# Mutating a helical minibinder against ThiS

The binder covers a largely nonpolar patch of strands and loops, edged by charged residues and a short helix, on the thiamine biosynthesis protein ThiS from Planctomycetota. All structures and binding outcomes here are computed, and none is measured.

Target sequence: MRITVNGEDREVDEPTTVAALLDALGVPRKAVAVEINRELVPRSQHEAHRLAEGDALEIVTLVGGG

Starting binder, 80 residues: GSHIYEDEEEAKEVAAALFMLAVRAKEQGDESKARRYEEALRELVKENPDRYRRIMEEIMREYPDQPRLLEVIREFMAAQ

Backbone model:
């Protein structure tokens, strides 16, 4: 499955959720913002939100918050 | 899109996320993207000014060591 993260193409090997992608990227689940296809995905939805082919993600975390 | 977030904690998470996205856009020099996030924030504040003023104060207290976030929030509040 092919997606983009912060404007860069990325291949993911299997269907995954936002939460699983954050784990794979080494991004903490706290102090993170995710927007998919120009729609905000609140943190409460990260565990349930499945990624789809061609999704465009913007992922931001706070500097020094780990 | 215009959203009404009945859960106070979710409303805080949404506002925090929009501010974080705005900070990132400003760091990238992407003014049109930053304005989009700030416009979404303005719509939330317009629908419930007292609630989102409290939320912005809470976010600033929750992340006291995040100067770029605090700067963006303070500038946003001053413009309202």
């Amino acid at each position: 499955m092919r997606i983009t993260v912060n404007g860069e193409d990325r291949e993911v090997d299997e269907p995954t959720t936002v939460a699983a992608l954050l784990d794979a990227l080494g991004v903490p689940r706290k102090a993170v913002a995710v927007e998919i296809n120009r729609e905000l995905v609140p943190r409460s939805q990260h565990e349930a939100h499945r990624l789809a082919e061609g999704d465009a993600l913007e992922i931001v975390t706070l500097v020094g918050g780990g | 899109g215009s959203h009404i977030y009945e859960d106070e904690e979710e409303a805080k998470e949404v506002a925090a996320a929009l501010f974080m996205l705005a900070v990132r856009a400003k760091e990238q020099g992407d003014e049109s993207k930053a304005r989009r996030y700030e416009e979404a924030l303005r719509e939330l504040v317009k629908e419930n000014p007292d609630r989102y003023r409290r939320i912005m104060e809470e976010i600033m207290r929750e992340y006291p060591d995040q100067p770029r976030l605090l700067e963006v929030i303070r500038e946003f509040m001053a413009a309202q």

The binder's first helix lies across target A33, L40, P42 and V60. Its second helix meets target E35 and E58, while a later loop and the fourth helix cover target L62. Each variant is made from, and compared with, the best design so far, called the baseline. Mutations are always in the binder.

## M77->R

M77, in the fourth helix, has no stable contact with the target. The arginine variant underperforms the starting design in silico and is dropped. R77 makes no lasting contact either, and binder R24 loses its hydrogen bond to the backbone of target I59. Any effect is presumably indirect.

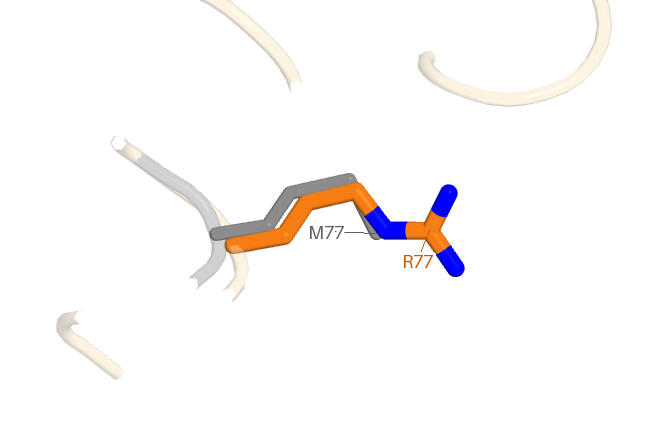
M77->R is shown with the old side chain gray and the new one orange; target residues, blue in other close-ups, are too distant to appear. Here and below, any dashes link polar atoms that lie close in one sampled model; the discussion ignores those that don't recur across predictions.

## E10->D, R36->L and L69->W

E10 grazes target P42, S44 and Q45. R36 forms a salt bridge with target E35 beside the like-charged target R38, and L69 rests on target L62. In silico, the combination underperforms by a wide margin and is discarded. No reliable binding pose emerges. The lost charge pair or the tryptophan's bulk could be responsible, but the mutations are not separated.

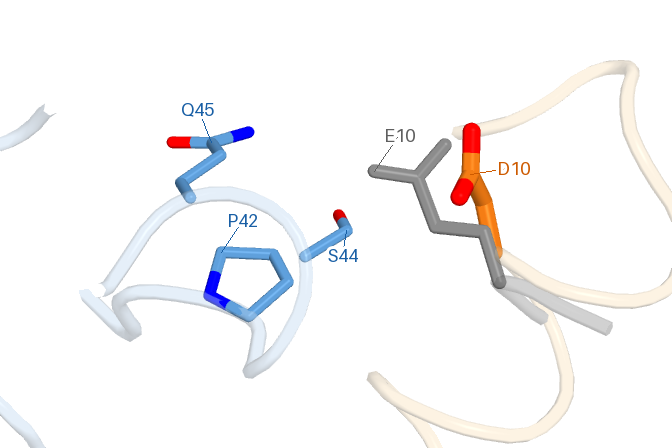
E10->D is overlaid on the earlier pose, near target P42, S44 and Q45.

## E13->Q, A17->G and R24->G

Along the first helix, E13 pairs with target R43, and A17 sits against target A33 and L40. R24 touches target V60 and hydrogen-bonds to the backbone of target I59. This variant outperforms in silico and becomes the baseline.

Q13 stays against target R43 and hydrogen-bonds to the side chain and backbone of target S44. Both glycines make only marginal contact, binder M20 leaves target V60 and T61, and binder Y63 leaves target L62. The new hydrogen bonds or a closer approach of the helix may outweigh these losses, though no single mutation can be credited.

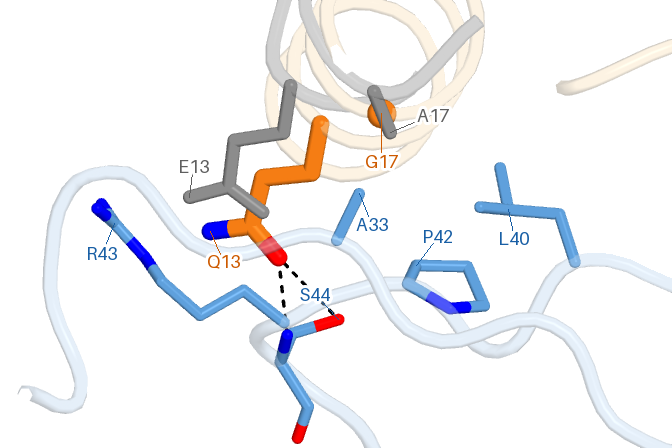
E13->Q and A17->G are shown with target A33, L40, P42, R43 and S44.

## K33->I

K33, in the second helix, forms a salt bridge with target E58. Isoleucine performs about equally in silico, so lysine stays. The bridge disappears, as do the hydrogen bonds from binder Q13 to target S44, while binder Q66 gains one to the backbone of target L62. The bridge appears dispensable here.

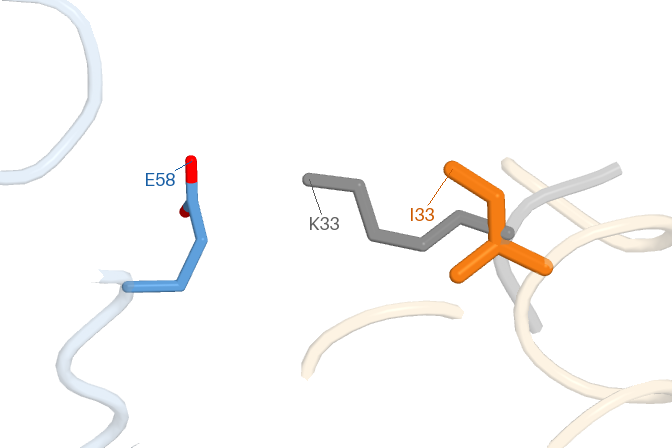
K33->I is shown beside target E58.

## Q66->W

Loop residue Q66 lies against target L62. The variant matches the baseline in silico and is not retained. Tryptophan adds contacts with target A31 and G64 and a hydrogen bond to the backbone of target L62. Contacts near the target's probably flexible, glycine-rich tail may be worth little.

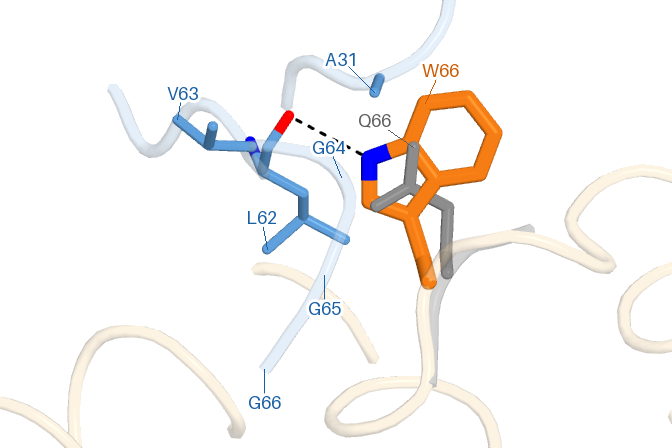
Q66->W is shown with target A31 and L62 through G66.

## G17->L

G17 only brushes target A33 and L40. Leucine underperforms heavily in silico, and glycine remains. L17 reaches target A33, V34 and L40, but binder V14 loses target L40 and P42, and binder Q13 no longer packs against target S44. The larger side chain probably props the helix away from the surface.

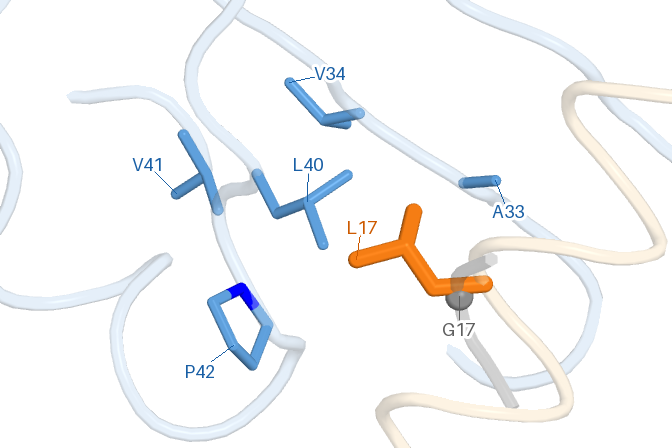
G17->L is shown among target A33, V34, L40, V41 and P42.

## G17->W

The same glycine, close to target A33 and L40, now becomes tryptophan. This variant falls far below the baseline in silico and is set aside. It cannot be placed on the target with confidence. As with leucine, the likely problem is lack of room.

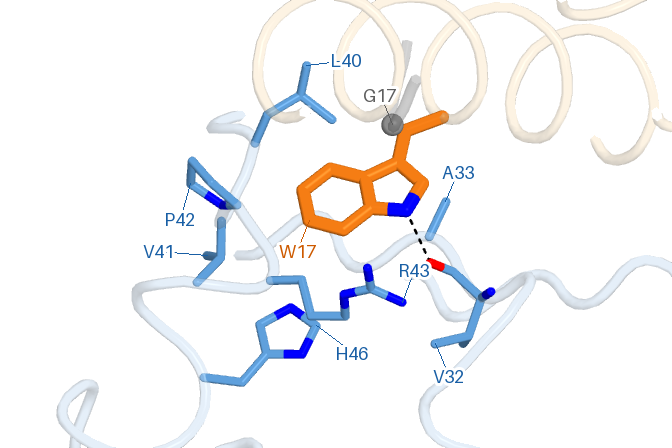
G17->W is shown with nearby target residues including A33, L40, P42 and H46.

## M20->I

M20, in the first helix, touches target A31, V32, A33 and L62. Isoleucine outperforms it in silico and is carried forward. I20 keeps those contacts and adds target V60, although binder Q13 loses its hold on target S44. A branched, less flexible side chain may fit this nonpolar patch more snugly.

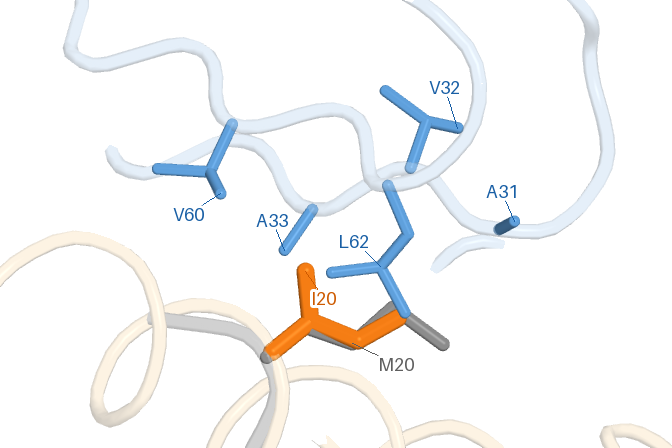
M20->I is shown against target A31, V32, A33, V60 and L62.

## L21->M

Neighbouring L21 contacts target A33 and E35. Methionine makes little difference in silico, so leucine is kept. M21 extends to target V34, L40 and V60 as well, but the cost of ordering a more flexible chain may offset its wider reach.

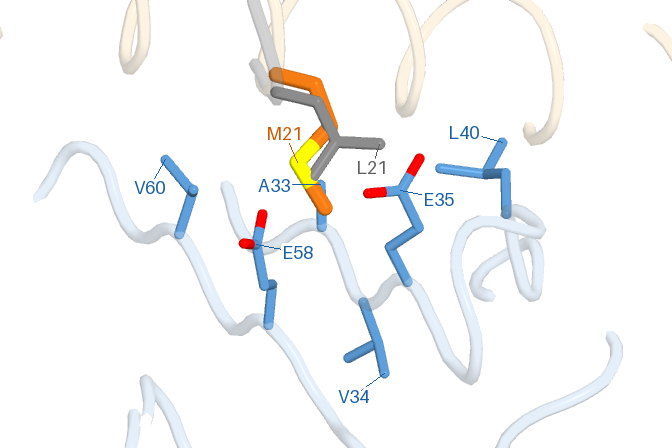
L21->M is shown with target A33, V34, E35, L40, E58 and V60.

## V14->L, Y37->M and Q66->H

V14 rests on target L40 and P42, Y37 hydrogen-bonds to target E35, and Q66 touches target L62. The variant is level with the baseline in silico and is not adopted. L14 keeps only target P42, M37 scarcely reaches target E35, and binder R36 loses its salt bridge. Meanwhile H66 adds target A31 and G64, and binder K33 pairs with target E35. Gains and losses may cancel.

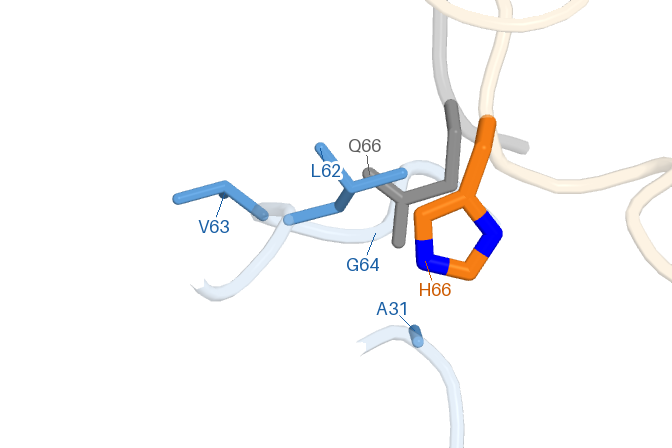
Q66->H is shown with target A31, L62, V63 and G64.

## I20->R, K33->L and Y63->L

I20 occupies the nonpolar patch around target A33 and V60, K33 pairs with target E58, and Y63 lies on target K30 and A31. The variant underperforms severely in silico and is rejected. It has no dependable pose. Burying arginine's charge at position 20 is a plausible cause, though the other mutations may contribute.

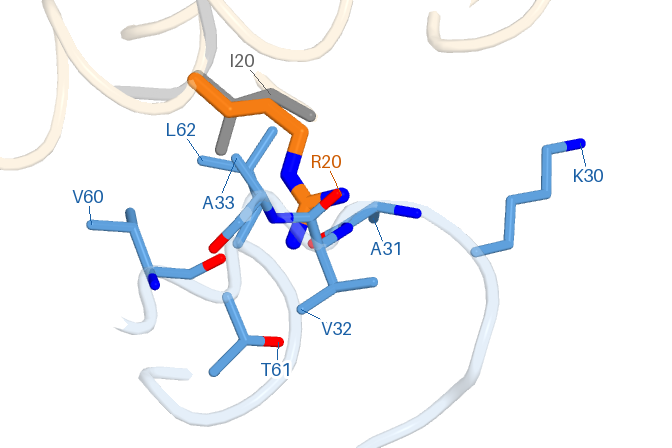
I20->R is overlaid on the earlier pose, with target K30 through A33 and V60 through L62.

## V14->L

V14, which contacts target L40 and P42, is now mutated alone. Leucine underperforms in silico, leaving valine in place. L14 retains only target L40, and binder R36 slips off target R38. Leucine may be too large here, and its companion mutations in the earlier triple variant may have masked that cost.

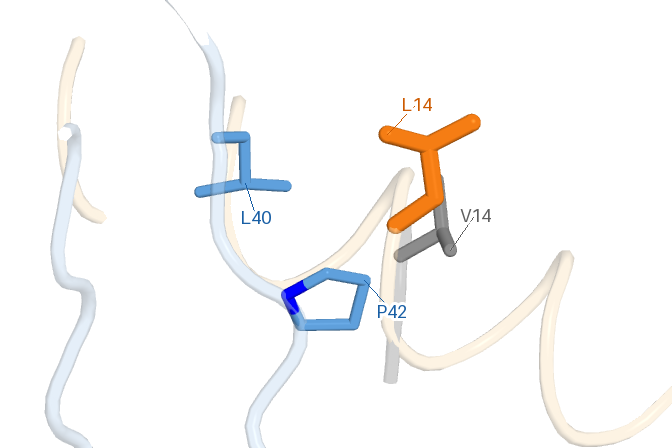
V14->L is shown beside target L40 and P42.

## Y37->F

Y37, in the second helix, both touches and hydrogen-bonds to target E35. Removing its hydroxyl leaves performance essentially unchanged in silico, and the baseline stands. F37 still lies against target E35, suggesting that the hydrogen bond adds little, perhaps because water can replace it.

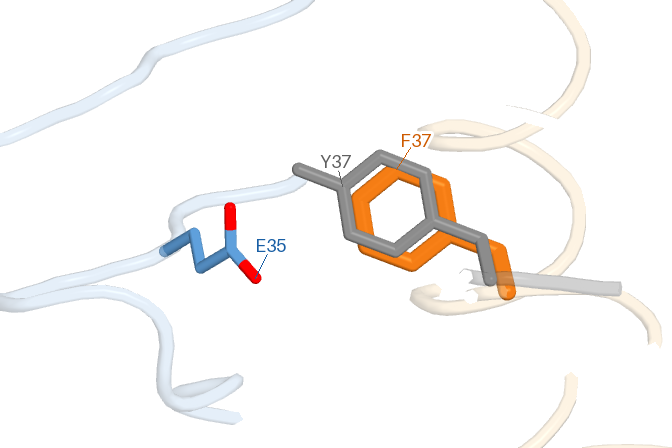
Y37->F is shown next to target E35.

## E10->I

E10, in the first helix, only skims target S44 and Q45. The isoleucine variant outperforms in silico and is the new baseline. I10 settles on target P42, which binder V14 no longer contacts. Binder Q13 also moves against that proline and hydrogen-bonds to the backbone of target R43 and S44. A nonpolar side chain probably suits the proline ring better than a carboxylate does, and may help position Q13.

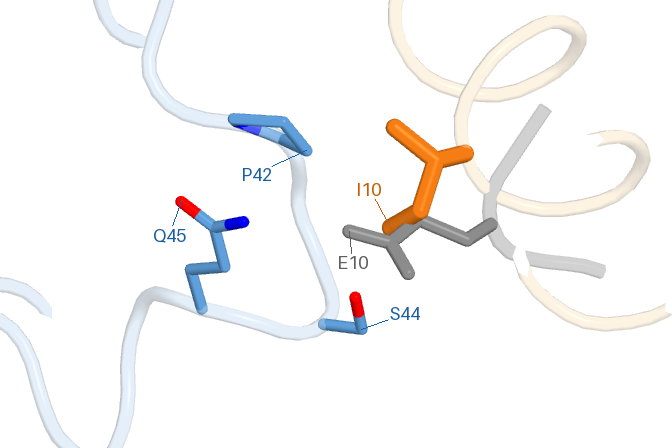
E10->I is shown with target P42, S44 and Q45.

## H3->P, D7->E and L18->Y

H3 and D7, early in the first helix, make no persistent target contact, whereas L18 touches target L40. The result in silico is a near tie, and none of the mutations is kept. P3 and E7 stay out of the interface, and Y18 preserves the contact with target L40, so there appears to be room for a ring.

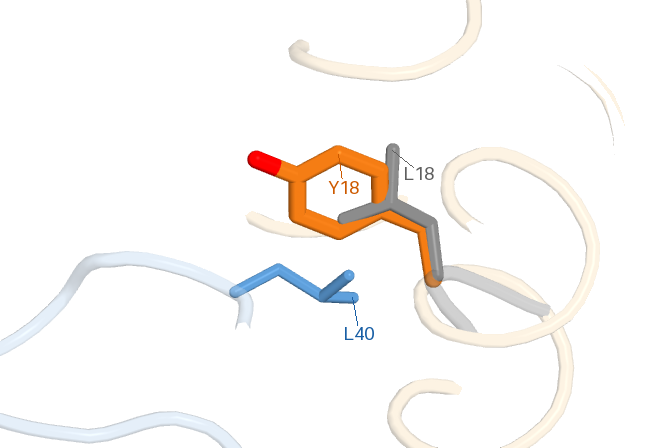
L18->Y is shown beside target L40.

## V14->A

In this baseline, V14 contacts only target L40. Alanine performs comparably in silico but does not replace it. A14 hardly reaches target L40, and binder L18 loses that contact. With binder I10 covering target P42, position 14 may contribute little packing.

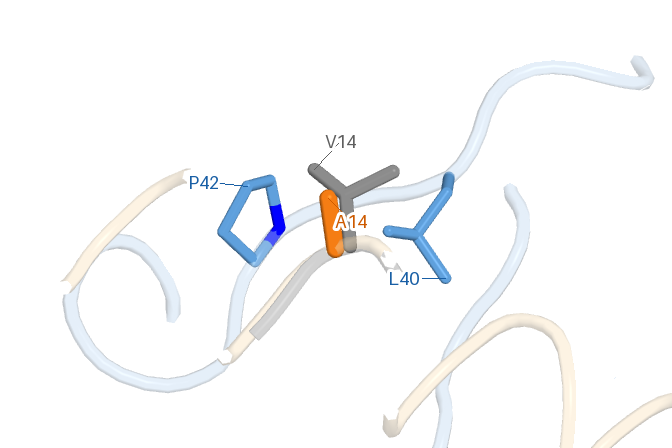
V14->A is shown with target L40 and P42.

## V14->A, K33->A and E62->P

V14 touches target L40, K33 pairs with target E58, and binder E62, in the third helix, forms a salt bridge with target R43. Together the mutations underperform greatly in silico and are dropped. No convincing pose is found. Since V14->A and an earlier replacement of K33 are each tolerated, suspicion falls on proline, which removes a charge pair and could distort the helix. E62->P is not tested alone, however.

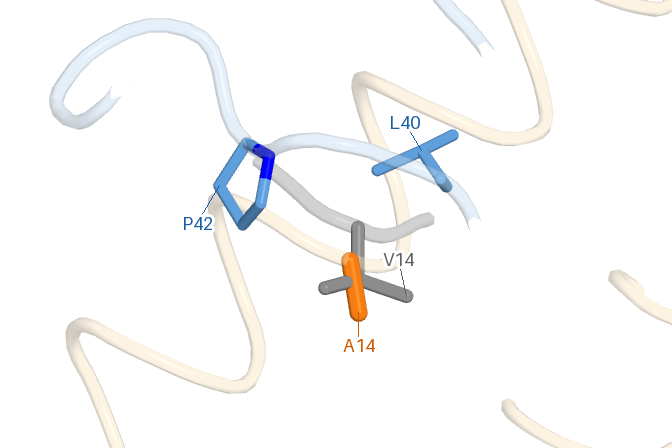
V14->A is overlaid on the earlier pose, beside target L40 and P42.

## The final design and what the target favors

The best design carries E10->I, E13->Q, A17->G, M20->I and R24->G. It far outperforms the starting design in silico, and its interface is predicted with confidence.

Final binder: GSHIYEDEEIAKQVAAGLFILAVGAKEQGDESKARRYEEALRELVKENPDRYRRIMEEIMREYPDQPRLLEVIREFMAAQ

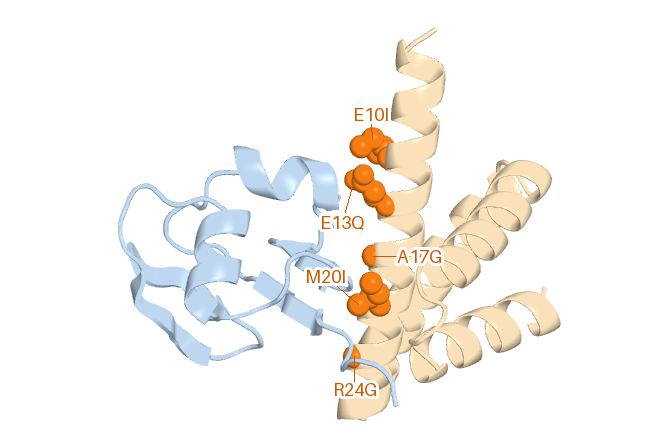
The final complex is shown with the target pale blue, the binder pale orange and the side chains that differ from the start as orange spheres.

The predictions favor a first helix lying close to ThiS, with branched nonpolar side chains at binder position 10, on target P42, and position 20, on target A31, V32, A33, V60 and L62. Isoleucine at each is supported by a single mutation. Between them, the favored design has a glutamine at position 13, hydrogen-bonding to target R43 and S44, and a minimal residue at 17, although these arrive together with G24.

Binder V14, L18, L21, V23 and L69 extend the nonpolar contact. At the rim, binder K33, R36 and E62 complement target E58, E35 and R43, respectively. The K33 bridge and the binder's Y37 hydroxyl each appear expendable, and extra contacts from positions 21 and 66 bring no clear predicted gain. The predictions argue against bulk at position 17 and leucine alone at 14 and, less certainly, against a charge at 20 or proline at 62.